The surface this antibody Fv covered on the anti-sigma F factor antagonist was mostly helical, with a stretch of small and hydrophobic residues flanked by charged side chains.

Target: MQIDFEMTDEILIASLNGELDHHTGAVIREEIDKTIDAFHSRHLIFNFEKVSFMDSSGIGVIMGRYNKITQLGGKLLITGCNEYIDRILDMSGIYTIAVRMTTLEEAIEKMKTETSEEEVEGSDR

Starting Fv: VH: EVQLLESGGGLVQPGGSLRLSCAASGFTFSKHAMSWVRQAPGKGLELVSDISTSKSGSATYYSDSVKDRFTISRDDSKNTLYLQMNSLRAEDTAVYYCTVVKELHLGYWGQGTLVTVSS VL: DIQLTQSPSSLSASVGDRVTITCRASQSLSVDDVNFLHWYQQKPGKAPKLLIYRGSILQSGVPSRFSGSGSGTDFTLTISSLQPEDFATYYCQHTLEPPSTFGGGTKVEIK

The two are predicted to dock like this:
């Protein structure tokens, strides 16, 4: 499992490559958390385009990052899932808390639009 | 307010068939995976079947006890979940509950409908 | 399949007592700090109702006398001061991986 990080406008993009299971889950969690903290990112996009397999460890990694991002006032998006992973996330109820997007480009665009609108509204405080 | 109303239960002979329905309201039905859970009289709870959203291809899961005899389906235009039960056996006698999957748990439950399979 | 064992299978207690119910899993239900274990209450003739989700989070509208704790394979539901309306059967459920299974239940009777 490899993780490629990209940061843009408070949005951390984590592109995962390989299998997300009990062997890889702890390392993936640690790397994402360190990167969120290091870059002070507020929002997170999981890019699953190159993820071939996922078990309940993957759901735990997602839910844990959702809790962290929510405490920072951010949002979590998930994109690029194959049919197998998409069904797992759907049946588990993850898509009731995380936003499902078809492509990474759509996810980035959605977050940039919403972030700009929130910053204008939030400045009224 | 979330409401789930099961119907279609009743008395049926072994080998018979029934179709259960669950009418849903108070939430966006099409955005939730759904489940059937049953409870035999005086017994515990058993997950019967799951179905994903249509966006995820309406994928299905069945417990081994009902596989190949029961078919779960959904009609998002009618906000309705179904369970087609064929080749019914005495051990299928139970109250059948409609449930909504939410955040890793079964967040909402209907009142249940009783299915009795008896000669 | 993951087996869930609840203890005790039944108990009798007085109003005001502290009641503890356990659920033990055949394998860990914890991934990171997420517990894939939930508690339901079922009153006679009624559908189950969610009490506690993900091990320790209280569902909205559930009285604060209910609490959940534990991790890994061992989870506990506690009622700090038993009330007459708490007369019910309590079930744990895991959602770690298919198939999702339930514990056998704990019937709580009021003396």
């Amino acid at each position: 499992m490899q993780i490629d990080f990209e940061m843009t406008d408070e949005i951390l993009i984590a592109s995962l490559n390989g299998e997300l299971d009990h062997h890889t889950g702890a390392v993936i969690r640690e790397e994402i958390d360190k990167t969120i903290d290091a870059f002070h990112s507020r929002h997170l996009i999981f890019n699953f385009e190159k993820v071939s397999f996922m078990d309940s460890s993957g759901i735990g990694v997602i839910m844990g990052r959702y809790n962290k991002i929510t405490q920072l006032g951010g949002k979590l998006l998930i994109t690029g899932c194959n049919e197998y992973i998409d069904r797992i996330l759907d049946m588990s109820g993850i898509y009731t808390i995380a936003v499902r997007m078809t492509t990474l480009e759509e996810a980035i665009e959605k977050m940039k639009t919403e972030t700009s609108e929130e910053e204008v509204e939030g400045s009224d405080r | 307010e979330v409401q789930l109303l099961e119907s279609g239960g009743g008395l049926v002979q072994p080998g018979g068939s029934l179709r259960l329905s669950c009418a849903a309201s108070g939430f966006t039905f099409s955005k939730h995976a759904m489940s059937w859970v049953r409870q035999a009289p005086g017994k515990g709870l058993e997950l019967v079947s799951d179905i994903s959203t249509s966006k995820s291809g309406s994928a299905t899961y069945y417990s081994d006890s009902v596989k190949d005899r029961f078919t779960i389906s959904r009609d998002d235009s009618k906000n309705t979940l179904y369970l087609q039960m064929n080749s019914l056996r005495a051990e299928d006698t139970a109250v059948y509950y409609c449930t909504v999957v939410k955040e890793l748990h079964l967040g909402y439950w209907g009142q249940g409908t009783l299915v009795t399979v008896s000669s | 399949d993951i087996q869930l064992t609840q203890s005790p299978s039944s108990l009798s207690a007085s109003v005001g007592d502290r009641v503890t119910i356990t659920c033990r899993a055949s394998q860990s239900l914890s991934v990171d700090d997420v517990n894939f274990l939930h508690w339901y209450q079922q009153k006679p003739g009624k559908a189950p109702k969610l009490l506690i989700y993900r091990g320790s989070i209280l569902q909205s509208g559930v009285p604060s006398r209910f609490s959940g704790s534990g991790s890994g394979t061992d989870f506990t539901l506690t009622i700090s001061s038993l009330q007459p309306e708490d007369f019910a059967t309590y079930y744990c459920q895991h959602t770690l991986e298919p198939p999702s299974t339930f514990g056998g239940g704990t019937k709580v009777e009021i003396k």

All structures and binding changes here came from computational prediction, with nothing measured at the bench. HC and LC mark the binder's heavy and light chains, each numbered sequentially, and residues without a chain label belong to the target. Each mutant was built on and compared with the baseline, the best design up to that point.

The first mutant, HC S56N, replaced a CDR-H2 serine that hydrogen-bonded to D86, D90 and R100. When it was introduced, predicted binding was greatly weakened. No reliable pose emerged, but asparagine may have been too long for a spot so close to D90.

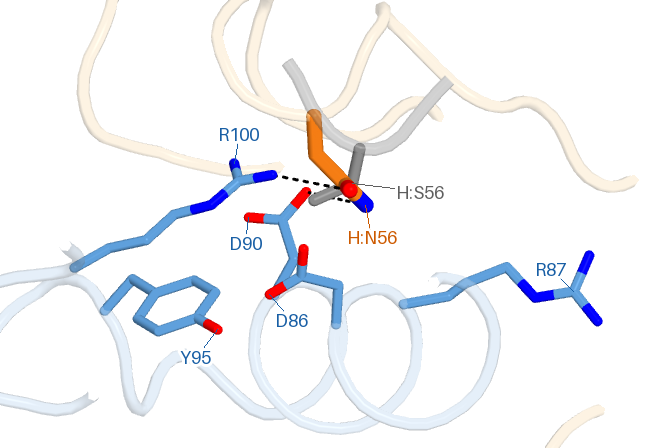
HC S56N near D86, R87, D90, Y95 and R100, with the old side chain gray, the new one orange and target residues blue. In every panel, a dashed line is a polar contact in that particular model; the discussion ignores those that don't recur across predictions.

HC K55E reversed the charge of a lysine lying against the similarly positive R100. It was a large loss for predicted binding. The complex could not be modelled with confidence, so the contacts did not explain why an apparently complementary charge fared so badly.

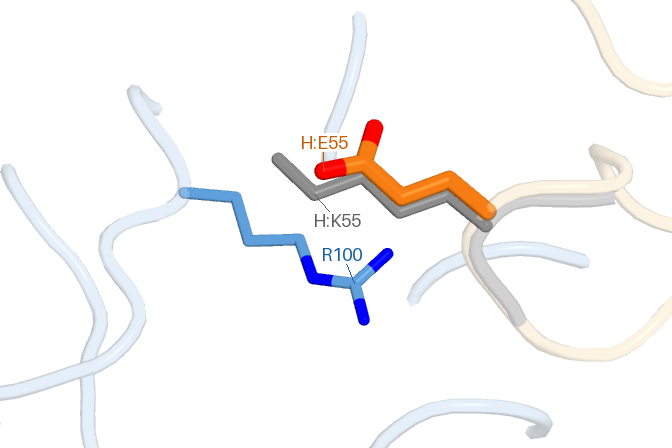
HC K55E beside target R100.

LC F36Y added a hydroxyl to a CDR-L1 ring that rested on I59 and G60. In its presence, modelled binding appeared sharply diminished. The binder had no dependable placement, perhaps because the hydroxyl found neither room nor a polar partner.

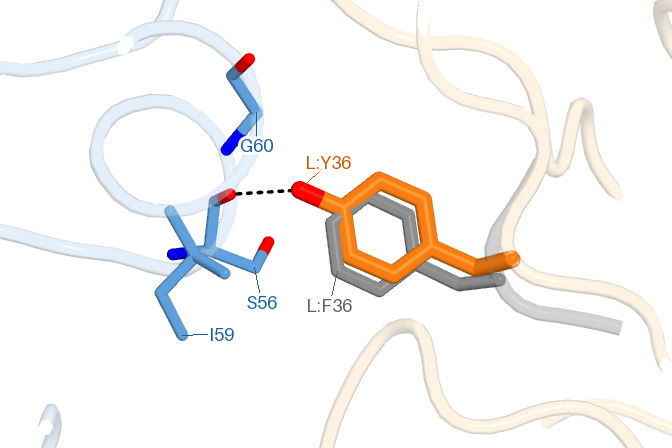
LC F36Y with target S56, I59 and G60.

HC L104G removed a CDR-H3 side chain that touched I59, M63 and S92, at a position also making a backbone-to-backbone hydrogen bond with S92. The computed outcome was strongly negative, with no convincing pose. Glycine probably gave up hydrophobic burial and loosened the loop.

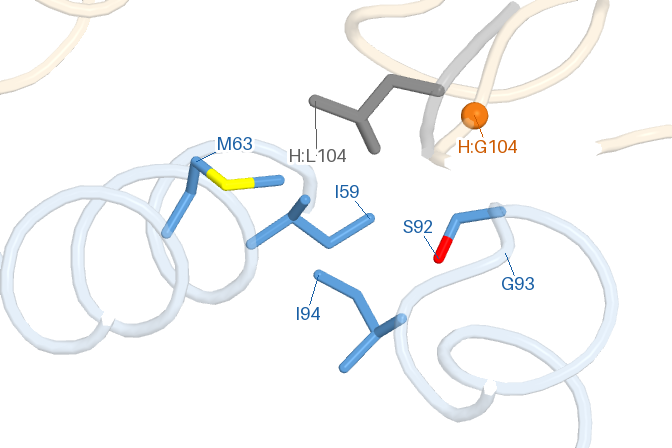
HC L104G laid onto the earlier pose, with I59, M63, S92, G93 and I94.

HC K55R kept the positive charge of the lysine next to R100. When it went into the baseline, predicted binding was weakened. Arginine still lay against R100, and HC S56 lost its hydrogen bond to that residue, suggesting that the bulkier cation disturbed its neighbours.

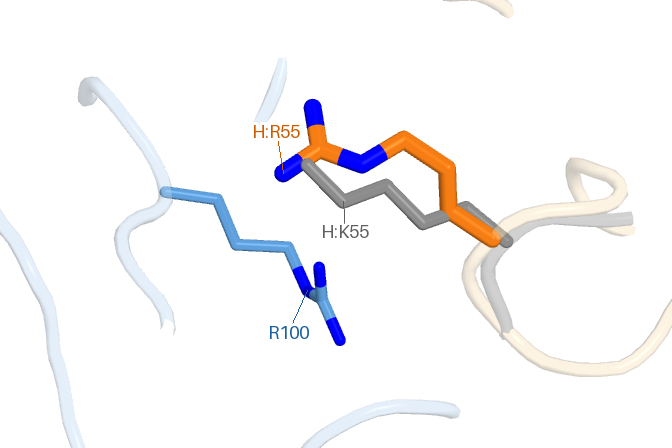
HC K55R beside target R100.

HC S56T added a methyl group to the serine bonded to D86, D90 and R100. It was a gain for predicted binding and became the baseline. Threonine kept a hydrogen bond to D90, made a backbone-mediated one with R87, and nestled against D86, R87 and D90. The bonds to D86 and R100 disappeared, as did the contact between HC K55 and R100. Closer packing and less charge repulsion plausibly outweighed the lost bonds, while threonine, unlike asparagine, preserved the short hydroxyl.

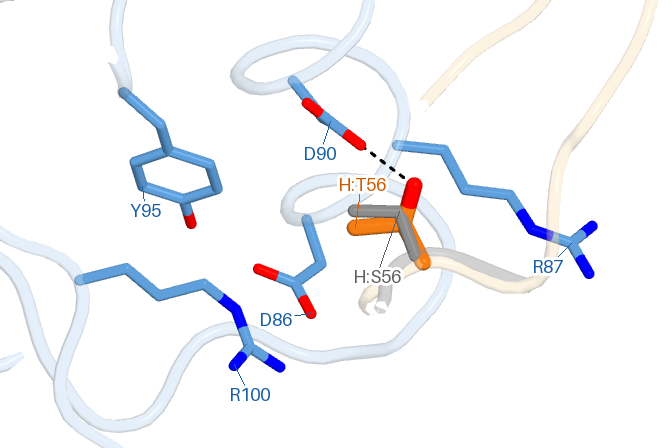
HC S56T among target D86, R87, D90, Y95 and R100.

HC T53R replaced a threonine that touched D90 and held it through backbone and side-chain hydrogen bonds. With arginine present, computed binding appeared greatly diminished, and no trustworthy pose remained. The close fit of a small hydroxyl probably mattered more than offering D90 an opposite charge.

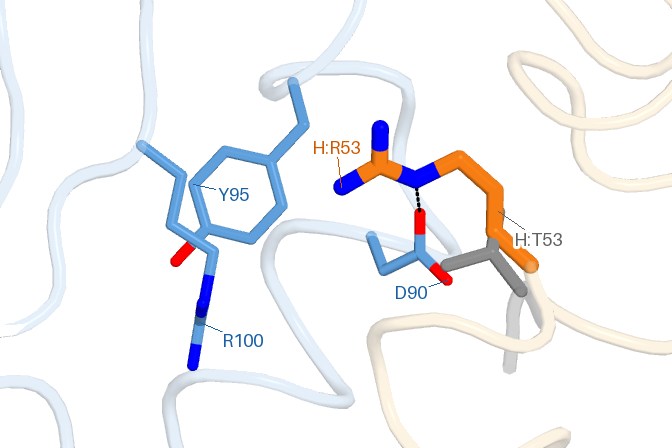
HC T53R with target D90, Y95 and R100.

The next mutant combined LC V34I, LC R54Y and LC L96F. The valine had contacted G60 and M63, the arginine M63, and the leucine S56. Against the baseline, the computed result was strongly negative. The pose was uncertain; added bulk may have crowded the interface, but no single mutation could be blamed.

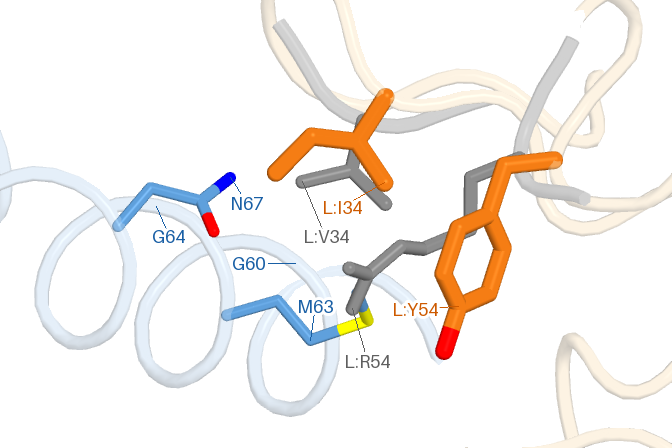
LC V34I and LC R54Y near target G60, M63, G64 and N67.

HC D50Q, HC V101I and LC D32N also came together. The original residues touched M91, S92 and R29 respectively, the last through a salt bridge. When all three were introduced, predicted binding improved, and this mutant became the baseline.

HC Q50 and HC I101 kept the same partners. LC N32 lay against R29 and G60, with a backbone-mediated hydrogen bond to R29 and another bond to the backbone of S57. LC D33 took over the R29 salt bridge, LC F36 gained contact with S56, and LC V31 lost G60. This rearrangement of CDR-L1 may have helped, although the three contributions could not be separated.

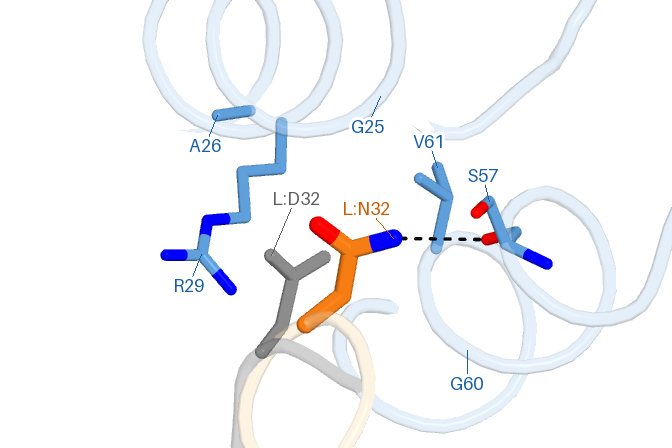
LC D32N among target G25, A26, R29, S57, G60 and V61.

HC S52R put a long cation in place of a serine sitting against D90 and M91. It was a major loss for predicted binding. No confident arrangement was found, and lack of space seemed the likeliest cause.

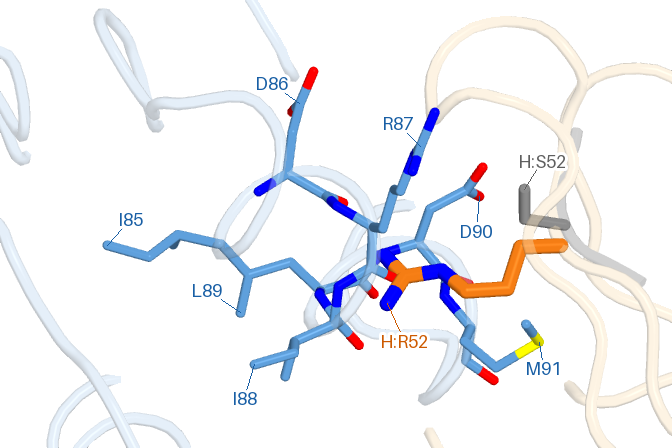
HC S52R laid onto the earlier pose, with target I85 through M91.

HC K102R changed a CDR-H3 lysine that had no consistent target contact. In its presence, modelled binding appeared unaffected, so the baseline stayed. Arginine only grazed S92, probably too lightly to matter. LC N32 picked up contact with G25 and a hydrogen bond to the A26 backbone, without evident benefit.

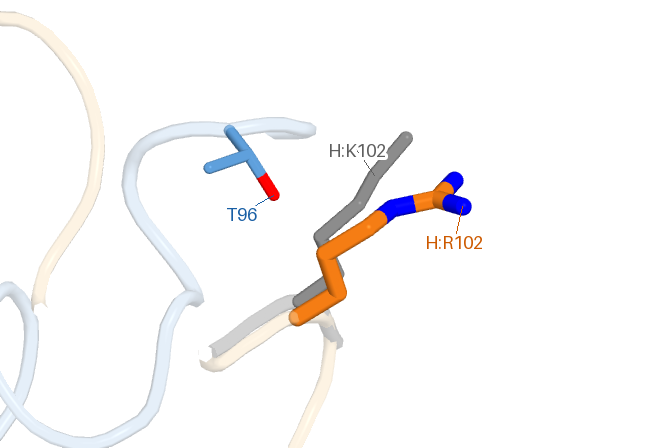
HC K102R with target T96.

HC K31Q neutralized a CDR-H1 lysine that just brushed T96. The computed outcome was flat, and the mutation was not kept. Glutamine brushed T96 too, as might be expected of a peripheral position. LC N32 lost its backbone hydrogen bond with R29 at no apparent cost.

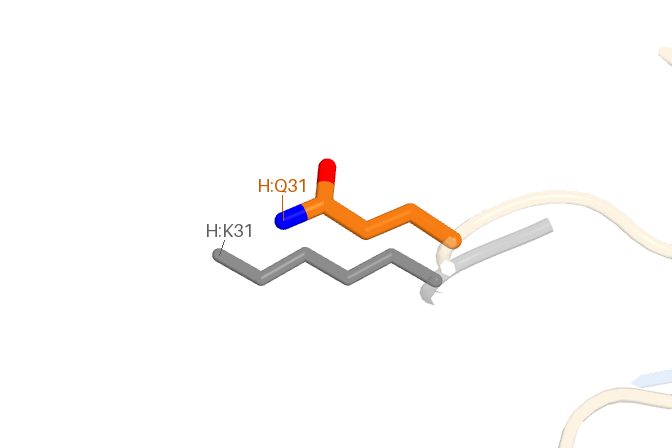
HC K31Q, with no target residue close enough to draw.

LC N32I replaced the asparagine that touched R29 and G60 and hydrogen-bonded with R29 and S57. When it was introduced, predicted binding improved, and it was carried forward. Isoleucine gave up those bonds and settled against G25, A26, S57, G60 and V61. Such small residues leave a shallow, largely nonpolar surface, which a branched hydrocarbon probably filled better than an amide.

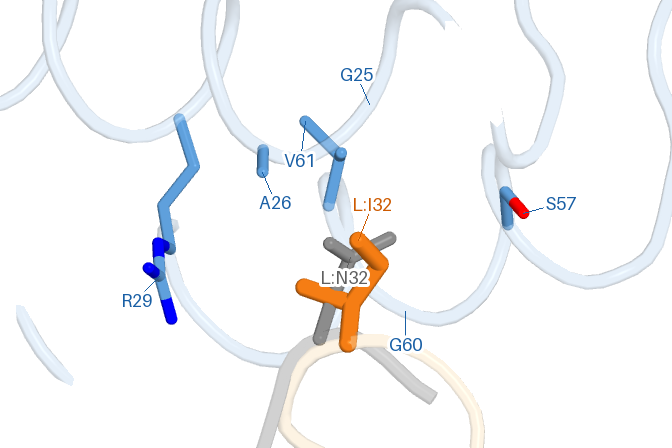
LC N32I among target G25, A26, R29, S57, G60 and V61.

HC S52L swapped the serine against D90 and M91 for a hydrophobic residue. It was a large loss for computed binding. Leucine reached R87 as well as D90 and M91, and HC L104 gained contact with S92, but HC A33 and HC Q50 both lost M91. Together with the arginine result, this suggested that bulk here disrupted the fit around M91, whatever its charge.

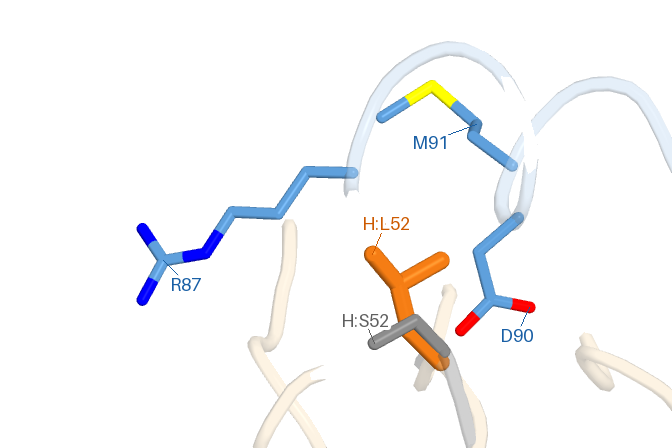
HC S52L with target R87, D90 and M91.

The best design carried HC D50Q, HC S56T, HC V101I and LC D32I, the last reached by way of asparagine. Its predicted binding was far better than that of the starting Fv, with a confidently modelled interface.

Final Fv: VH: EVQLLESGGGLVQPGGSLRLSCAASGFTFSKHAMSWVRQAPGKGLELVSQISTSKTGSATYYSDSVKDRFTISRDDSKNTLYLQMNSLRAEDTAVYYCTVIKELHLGYWGQGTLVTVSS VL: DIQLTQSPSSLSASVGDRVTITCRASQSLSVIDVNFLHWYQQKPGKAPKLLIYRGSILQSGVPSRFSGSGSGTDFTLTISSLQPEDFATYYCQHTLEPPSTFGGGTKVEIK

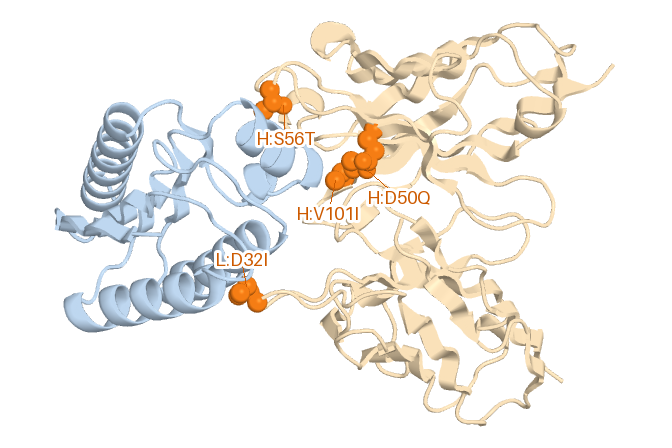
The final complex, with the target pale blue, the binder pale orange and side chains that differ from the start as orange spheres.

Overall, the predictions favored short hydroxyl side chains facing D90, with threonine at HC 53 and HC 56. They also favored a small residue at HC 52, leaving HC A33 and HC Q50 in contact with M91. The nonpolar stretch called for hydrophobic residues of matching size: HC L104 and LC F36 at I59, and LC I32 on the patch around A26, G60 and V61. HC L104 also supplied the backbone bond to S92, while the acidic LC D33 paired with R29 and R65.

The predictions argued against bulk at HC 52, arginine at HC 53, asparagine at HC 56, glutamate or arginine at HC 55, glycine at HC 104, tyrosine at LC 36, and enlarging LC 34, 54 and 96 together. On this surface, they rewarded close fit more than adding an opposite charge beside a charged target residue.